# Shaping a nanobody interface against a DUF4258 protein

The target is a DUF4258 domain-containing protein from Anaerovibrio, and the sequence used may represent one domain of it.

Target: MDIEHIKQRCRDGLIAMSLHVEKRMVDRQITRKEIVEVILQGEIIEEYPNDWPHPSCLIFGCTINGRYLHVVVAIEPLLLRLVTVYEPDPEIFPDMKHRRKE

Starting nanobody: QVQLVESGGGLVQAGGSLRLSCAASRRSDRISGMAWFRQAPGKEREFVAKIDFGDSSTTYGDSVKGRFTISRDKGKNTVYLQMDSLKPEDTAVYYCAARKKPNDSDDYKDFDYWGQGTQVTVSS

This is the structural model for those sequences.
């Protein structure tokens, strides 16, 4: 997957969010602005190329105010679909990027 | 490939409690979350609870909220379902499930790995 193509769709405002995902954003106190900031400054840290119906990836980045987020997007033909967003748990991601090995 | 092994099922009186556990057999596989589903005869699998490994958040089905608690051993691919205030309507085969990608979905079709199931029977 090409992070620059993902960032371009984000700049073009081509991000779809379901009502279910928007409700989870409210519960997690994460705004659309923060998601955009993270995508535009972020990097792909996991890829799911065989996801059906569309491939997806996990993007790691930091908001302007220093908040670390994980954003999962599916790459649809015309837009990005927000799958989930959360603040990574340091017990699971000690460096915010890589899963702890057991 | 991940193998999931459930345990802790059995027969219990209404109002009682059971604790289910599920362990993933392979340490190196990426798992982003685990869940419990249940299936009564003649019904589709019903979502019970999930825990997302990215942020440790939990989600519950409406019929079990306040009575069931999902938890995880810190840093392990083992989850538990504490079932309190059990009702005859909770009688089902309980399945452990896991997924690779972080996802907010409760749909059983979005889970990649499944256990064999454990029977829970709640008598009146």
């Amino acid at each position: 997957m090409d992070i620059e193509h993902i960032k371009q769709r984000c700049r073009d405002g081509l991000i779809a969010m379901s009502l279910h995902v928007e409700k989870r954003m409210v519960d997690r106190q994460i705004t659309r602005k923060e998601i955009v900031e993270v995508i535009l400054q972020g990097e792909i840290i996991e890829e799911y190329p065989n996801d059906w119906p569309h491939p997806s990836c996990l993007i790691f980045g930091c908001t302007i105010n220093g908040r670390y987020l994980h954003v999962v997007v599916a790459i649809e033909p015309l837009l990005l679909r927000l799958v989930t967003v959360y603040e990574p748990d340091p017990e699971i991601f000690p460096d915010m990027k890589h899963r702890r090995k057991e | 490939q991940v193998q999931l092994v459930e345990s802790g099922g059995g027969l219990v009186q209404a109002g009682g409690s059971l604790r289910l556990s599920c362990a993933a057999s392979r340490r190196s596989d990426r798992i982003s979350g685990m869940a419990w589903f249940r299936q009564a005869p003649g019904k589709e699998r019903e979502f019970v609870a999930k825990i997302d490994f990215g942020d440790s958040s939990t989600t519950y089905g409406d019929s079990v909220k306040g009575r069931f608690t999902i938890s995880r051993d810190k840093g392990k691919n083992t989850v538990y379902l504490q079932m309190d205030s059990l009702k005859p309507e909770d009688t089902a085969v309980y399945y452990c499930a896991a997924r690779k990608k972080p996802n907010d979905s409760d749909d059983y079709k979005d889970f990649d790995y499944w256990g064999q199931g454990t029977q829970v029977t709640v008598s009146s």

The target site includes a helical side bearing H20, R24 and R28, a strand surface formed by Y48, V72, V83 and Y86, and loops carrying D51 and D89. All structures and binding outcomes here come from computation, not measurement.

Numbering runs sequentially along each chain, without an antibody numbering scheme. Each trial modifies the parent, the best design so far, and its replacements carry forward only if the variant becomes the new parent.

## CDR3 at the rim of the site

Trial 1 makes K100->R and D106->P in the binder's CDR3. K100 grazes target R99, while D106 has no lasting partner. The pair is predicted to be advantageous, and the variant becomes the parent. R100 makes no steady contact, but P106 rests against target H20. Proline may supply a packing surface and stiffen the loop, although its contribution is not isolated.

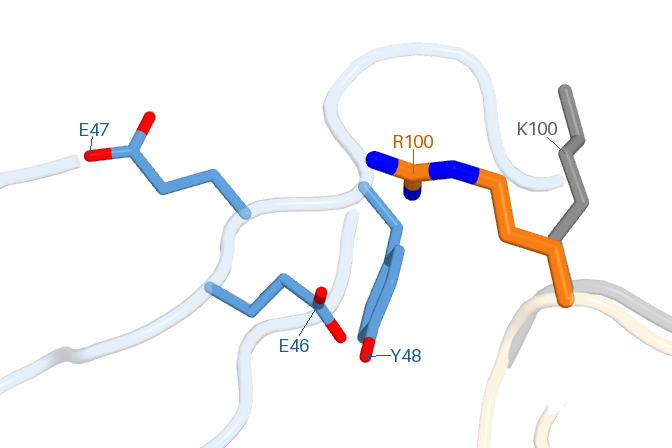
K100->R near target E46, E47 and Y48, with the old side chain gray, the new one orange and target residues blue. Here and below, any dashes link polar atoms that lie close in one sampled model; the text follows the consensus of the predictions, so the two can differ.

## CDR2 between target R28 and D89

Trial 2 combines D55->N and S105->M. Binder D55 forms a salt bridge with target R28 and lies against target Y86; S105 brushes target H20. Predicted affinity is much lower, and no reliable pose emerges. Asparagine keeps the shape of aspartate without its charge, so a lost salt bridge is a plausible cause, though methionine may contribute.

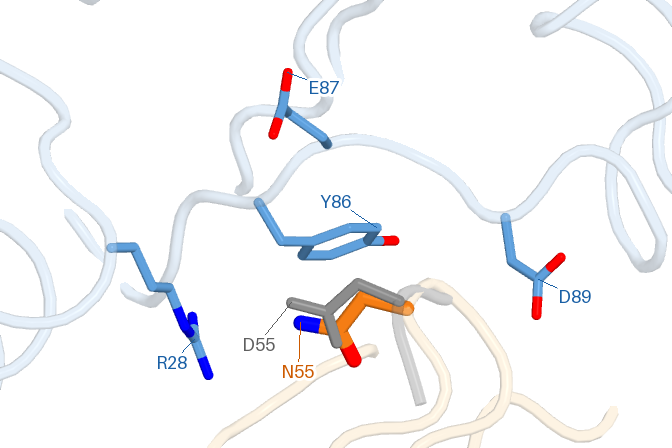
D55->N with target R28, Y86, E87 and D89.

Trial 3 moves a negative charge along CDR2 through D52->N and S56->D. Binder D52 pairs with target R28, and binder S56 lightly touches target D89 and I92. The change is predicted to be severely damaging, leaving the binding geometry uncertain. It may both remove attraction to target R28 and create repulsion from target D89.

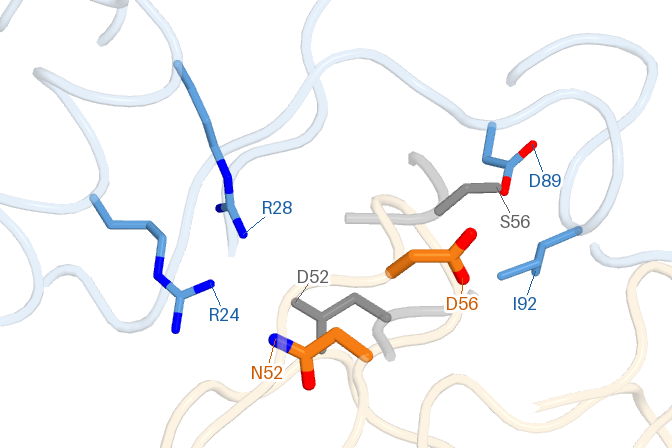
D52->N and S56->D with target R24, R28, D89 and I92.

Trial 4 introduces F53->L and R100->Q. Binder F53 just reaches target I92, and binder R100 has no regular partner. This variant is expected to be a weaker binder. L53 still grazes target I92 and Q100 grazes target R99, but binder P106 leaves target H20 and binder K101 loses a hydrogen bond to target S56. The effect may be indirect, through loop shape.

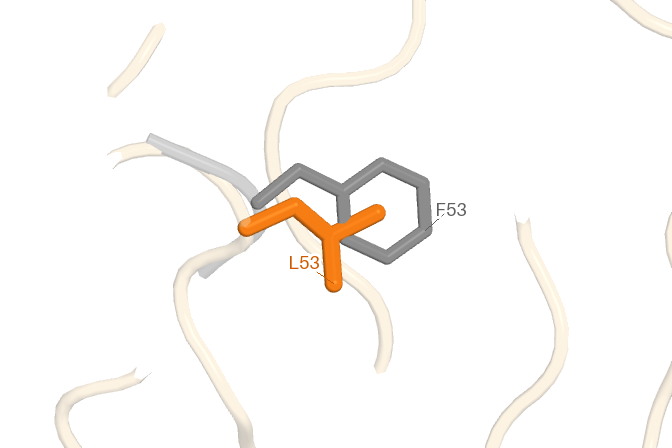
F53->L, with no target residue close enough to be drawn.

## The strand surface and target D51

Trial 5 pairs D29->F with K101->L. Binder D29 skims target R99 and K101. The binder's own K101 lies against target Y48, D51 and V72, forming a salt bridge with D51 and a hydrogen bond with target S56. The pair is predicted to be very harmful. F29 finds no stable partner, and L101 retains only the packing against target Y48 and D51. Leucine probably imitates part of lysine's hydrocarbon stem but cannot replace its charged tip.

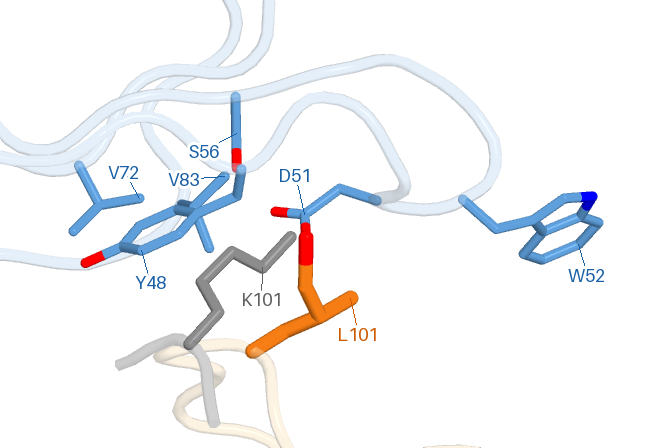
K101->L with target Y48, D51, S56 and V72.

Trial 6 makes K101->R and P102->L, changing that lysine and the proline that rests on target V72 and Y86. Predicted affinity is far lower. R101 keeps the salt bridge to target D51 and bonds to the backbone of target W52, but leaves target Y48 and V72. L102 adds contact with target L58. Positive charge alone seems insufficient; lysine's slender shape, proline's rigidity or both may matter.

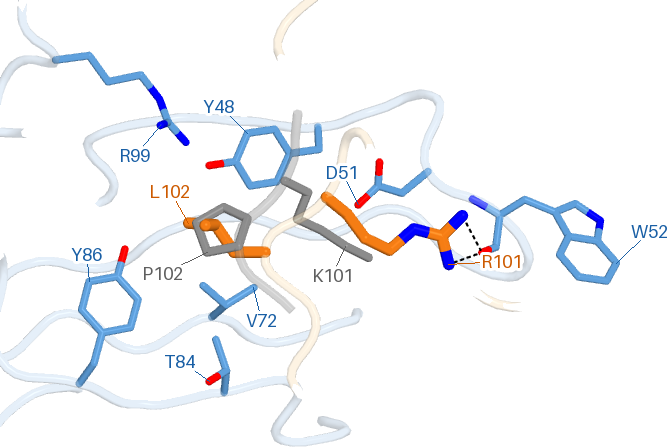
K101->R and P102->L with target Y48, D51, W52, V72 and Y86.

Trial 7 combines I31->L, D55->S, P102->K and N103->V. On the target, the old residues respectively graze R99, pair with R28, cover V72 and Y86, and lean on V83. The set is predicted to be damaging. The nanobody shifts, and K102 forms a salt bridge with target D51, while binder positions 52 and 55 lose theirs with target R28. New charge pairing apparently fails to repay the disruption of CDR2 and the lost proline packing.

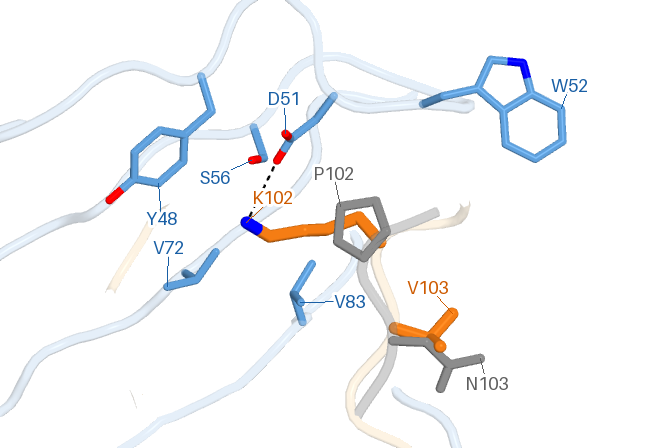
P102->K and N103->V near target D51, W52, V72 and V83, with the old binder laid onto the new pose.

In trial 8, R99->K alters a binder residue without steady target contact, and P102->N replaces the ring against target V72 and Y86. A much weaker binder is expected, and it cannot be placed with confidence. Flexible, polar asparagine may suit this nonpolar patch poorly, though binder R99 could also support the loop internally.

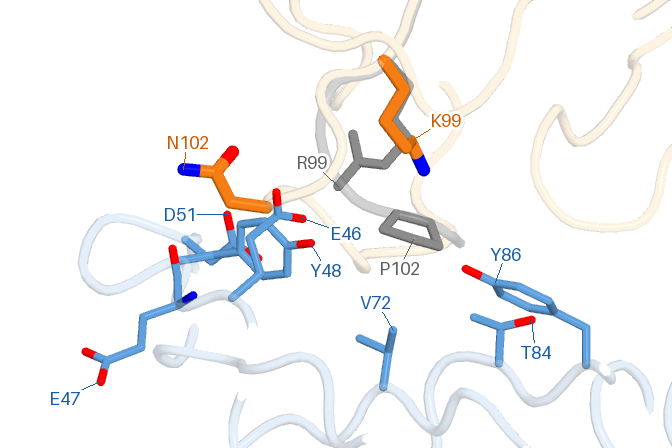
P102->N and R99->K near target Y48, V72 and Y86, with the variant laid onto the parent's pose.

Trial 9 tests R27->Y and K101->M. Binder R27 brushes target E102, while the lysine spans target Y48, V72 and D51. Predicted affinity is lower. Y27 has no lasting contact, and M101 lies against target Y48 and D51 without a salt bridge. As with leucine, the missing charge is a likely cost.

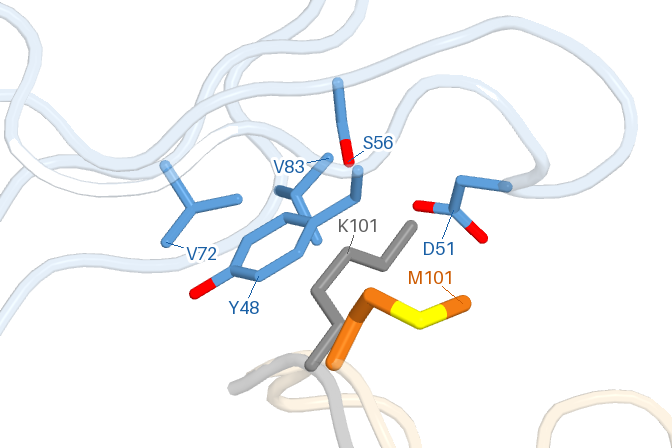
K101->M with target Y48, D51, S56, V72 and V83.

## Around target Y86 and the helical side

Trial 10 makes R30->Y, D52->F, S56->L and R99->W. Binder R30 grazes target R99, D52 pairs with target R28, S56 skims target D89 and I92, and binder R99 has no steady partner. Together these replacements are predicted to be harmful. F52 meets target Y86 and L56 meets target D89, but binder K101 withdraws from target Y48 and V72. The added hydrophobic contact probably does not offset that withdrawal and the loss of D52's salt bridge.

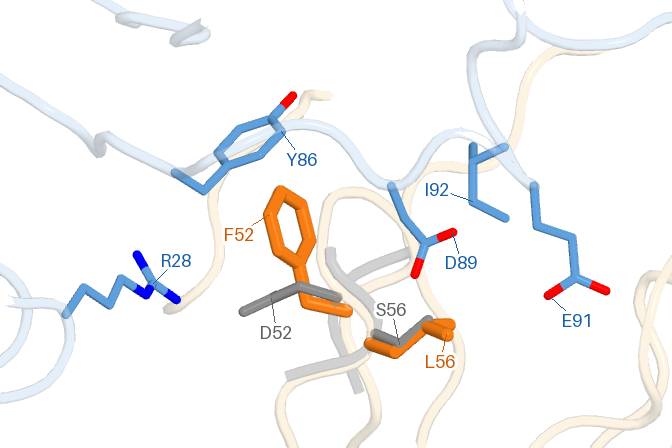
S56->L and D52->F with target R28, Y86, D89 and I92.

Trial 11 brings together G54->Y, T59->E, N103->D and S105->N. Binder G54 shares a backbone hydrogen bond with target D89, and N103 rests on target V83. T59 and S105 lightly touch target R24 and H20, respectively. Predicted affinity is higher, making this variant the parent.

Y54 keeps the backbone bond, hydrogen-bonds to target E46 and nestles against target L58, Y86, F93 and R99. D103 stays on target V83, N105 grazes target H20, and E59 grazes target H20 and R24, while binder D52 loses its bridge to target R28. The gain could reflect aromatic packing, extra negative charge near the target's arginines, or both.

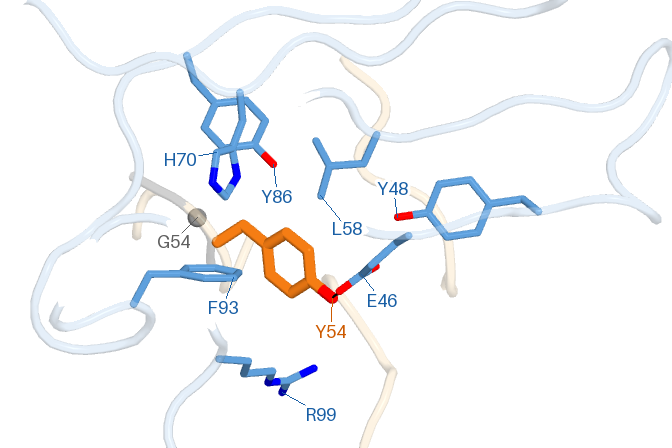
G54->Y with target E46, L58, Y86, F93 and R99.

Trial 12 reverses two of those changes through E59->T and N105->S. Both old residues brush target H20, and E59 also reaches target R24. The variant is expected to be a weaker binder. Neither new residue holds a contact, the pose moves, and binder Y54 separates from target E46. Glutamate's attraction to target R24 may matter more than its light contact suggests.

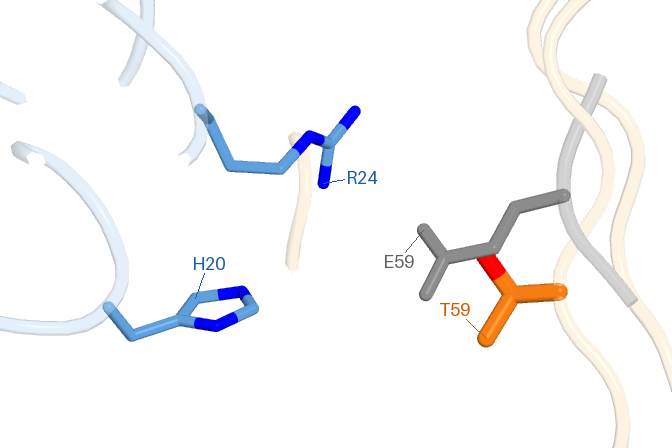
E59->T with target H20 and R24.

Trial 13 applies S56->V and P106->Y. Binder S56 now hydrogen-bonds to target D89, and P106 sits against target H20. The combination is predicted to be highly damaging. V56 merely grazes target I92, Y106 still meets target H20, and binder Y54 loses target E46 and L58. Removing the serine hydroxyl or the proline's backbone constraint could unsettle the loops.

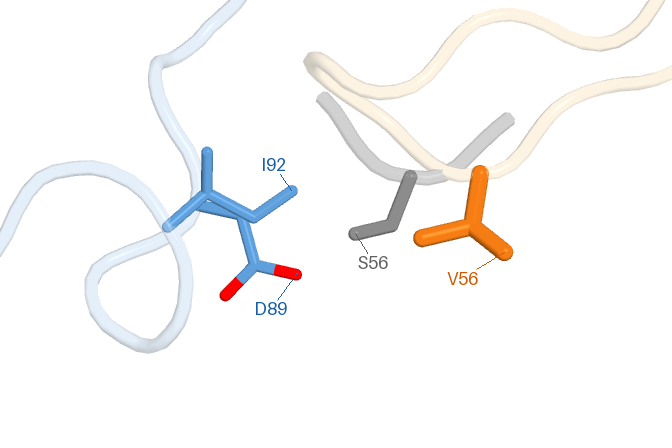
S56->V with target D89 and I92.

Trial 14 joins N105->S to K109->E. Binder N105 skims target H20, and K109 has no persistent target contact. Predicted affinity is much lower. The new residues behave like the old at the interface, so their contacts do not explain the result. Elsewhere, binder Y54 loses target E46, and binder I31 loses a backbone hydrogen bond to target R99.

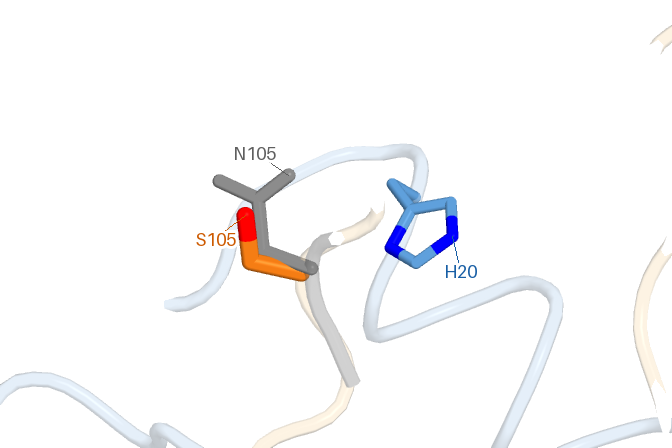
N105->S beside target H20.

Trial 15 makes R30->D, Y54->W, D55->N and D104->Y. Binder R30 grazes target R99, Y54 covers the patch around target Y86, and D55 pairs with target R28. Binder D104 also pairs with R28, lies against target R24, and hydrogen-bonds to target T84 and, through backbone, H20. The set is predicted to be very harmful, with no dependable pose. Removing both acidic partners of target R28 is a likely cause, and the larger rings may add crowding.

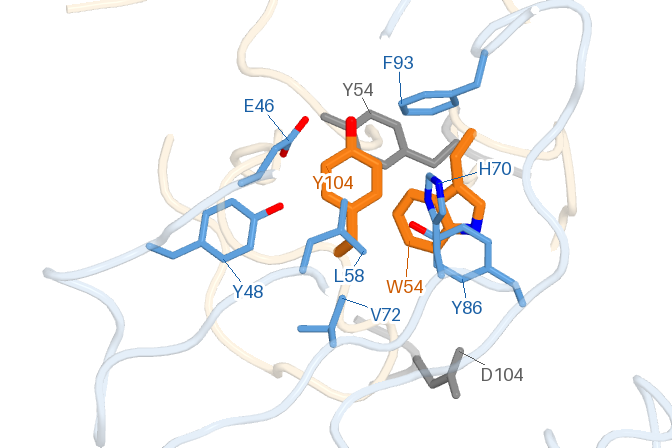
Y54->W and D104->Y with target E46, L58, Y86 and F93, the variant laid onto the parent's pose.

Trial 16 tests R30->G, at the light contact with target R99, and D104->E, which lengthens the acid beside target R24, R28 and T84. A far weaker binder is expected. E104 nevertheless keeps its contacts, adding target V21 and a salt bridge to target R24, while G30 makes a backbone hydrogen bond to target R99. Binder I31 and Y54 lose hydrogen bonds to the target. The longer acid or the flexible glycine may displace neighboring loops.

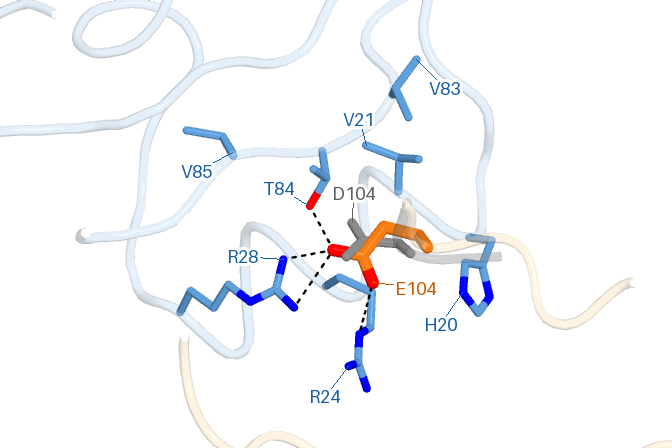
D104->E with target H20, V21, R24, R28 and T84.

Trial 17 makes Y54->G and N105->S, removing the ring that touches target E46, L58, Y86, F93 and R99 and the amide near target H20. The pair is predicted to be helpful, and the variant becomes the parent. G54 preserves the backbone bond to target D89, while S105 has no steady contact. Binder D52 now bridges target R24 and R28, and binder S57 hydrogen-bonds to R24, although binder S56 releases target D89. Glycine may let CDR2 settle toward the arginines, outweighing the lost aromatic packing.

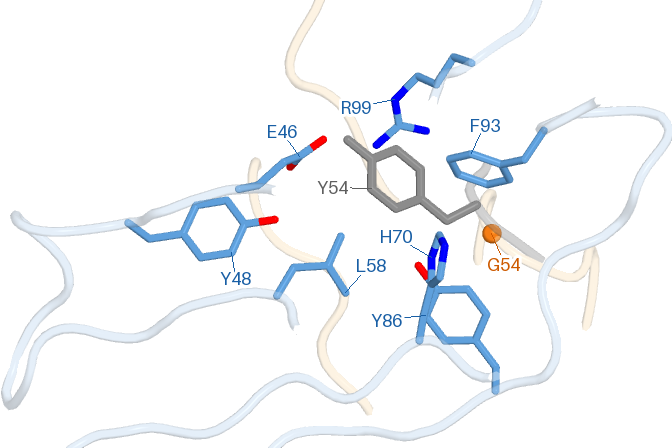
Y54->G with target E46, L58, Y86, F93 and R99.

## The target loops at D51 and R99

Trial 18 combines I31->Q and K101->R. Binder I31 brushes target R99, while binder K101 lies along target Y48 and V72 and pairs with target D51. Predicted affinity is lower. Q31 grazes target I92 and R99, and R101 keeps lysine's partners while adding target V83 and S56. However, the nanobody shifts, separating its G54 from target D89 and its D55 from target Y86. Local gains may come at the expense of CDR2's fit.

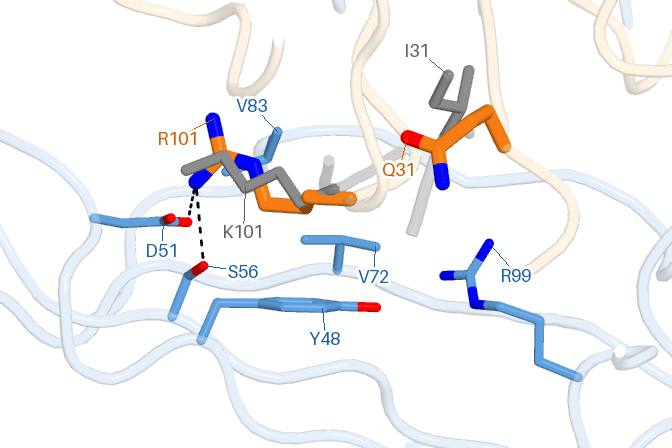
K101->R and I31->Q with target Y48, D51, S56, V72, V83 and R99.

## The interface as a whole

The best design comes from trial 17. It carries T59->E, K100->R, N103->D and D106->P, has a confidently modelled interface, and is expected to be a much stronger binder than the starting nanobody.

Final nanobody: QVQLVESGGGLVQAGGSLRLSCAASRRSDRISGMAWFRQAPGKEREFVAKIDFGDSSTEYGDSVKGRFTISRDKGKNTVYLQMDSLKPEDTAVYYCAARRKPDDSPDYKDFDYWGQGTQVTVSS

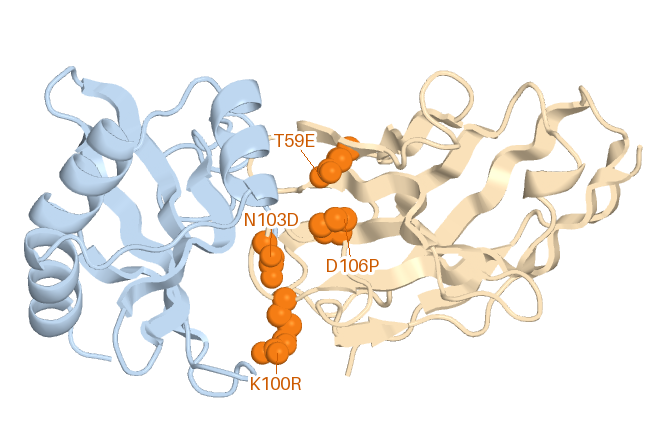
The whole final complex, with the target pale blue, the binder pale orange and side chains that differ from the start as orange spheres.

The predictions favor acidic binder residues facing target R24 and R28: aspartates at 52, 55 and 104 and glutamate at 59, supported by hydrogen bonds from binder S57. T59->E and N103->D are predicted to be advantageous as a pair, since they alone separate this design from that of trial 1.

Across the strands, the favored binder has lysine at 101, laying its stem on target Y48 and V72 and its charge beside target D51. Proline at 102 covers target V72 and Y86, and aspartate at 103 rests on target V83. At the edges, proline at 106 meets target H20, and glycine at 54 suffices for the backbone bond to target D89.

The predictions disfavor variants that neutralize the arginine-facing acids, lengthen binder D104, or replace binder S56, K101 or either of these prolines. Because those replacements always come with others, their individual costs remain inferences. Overall, this target appears to reward matched charges and compact side chains that let CDR2 and CDR3 fit at the same time.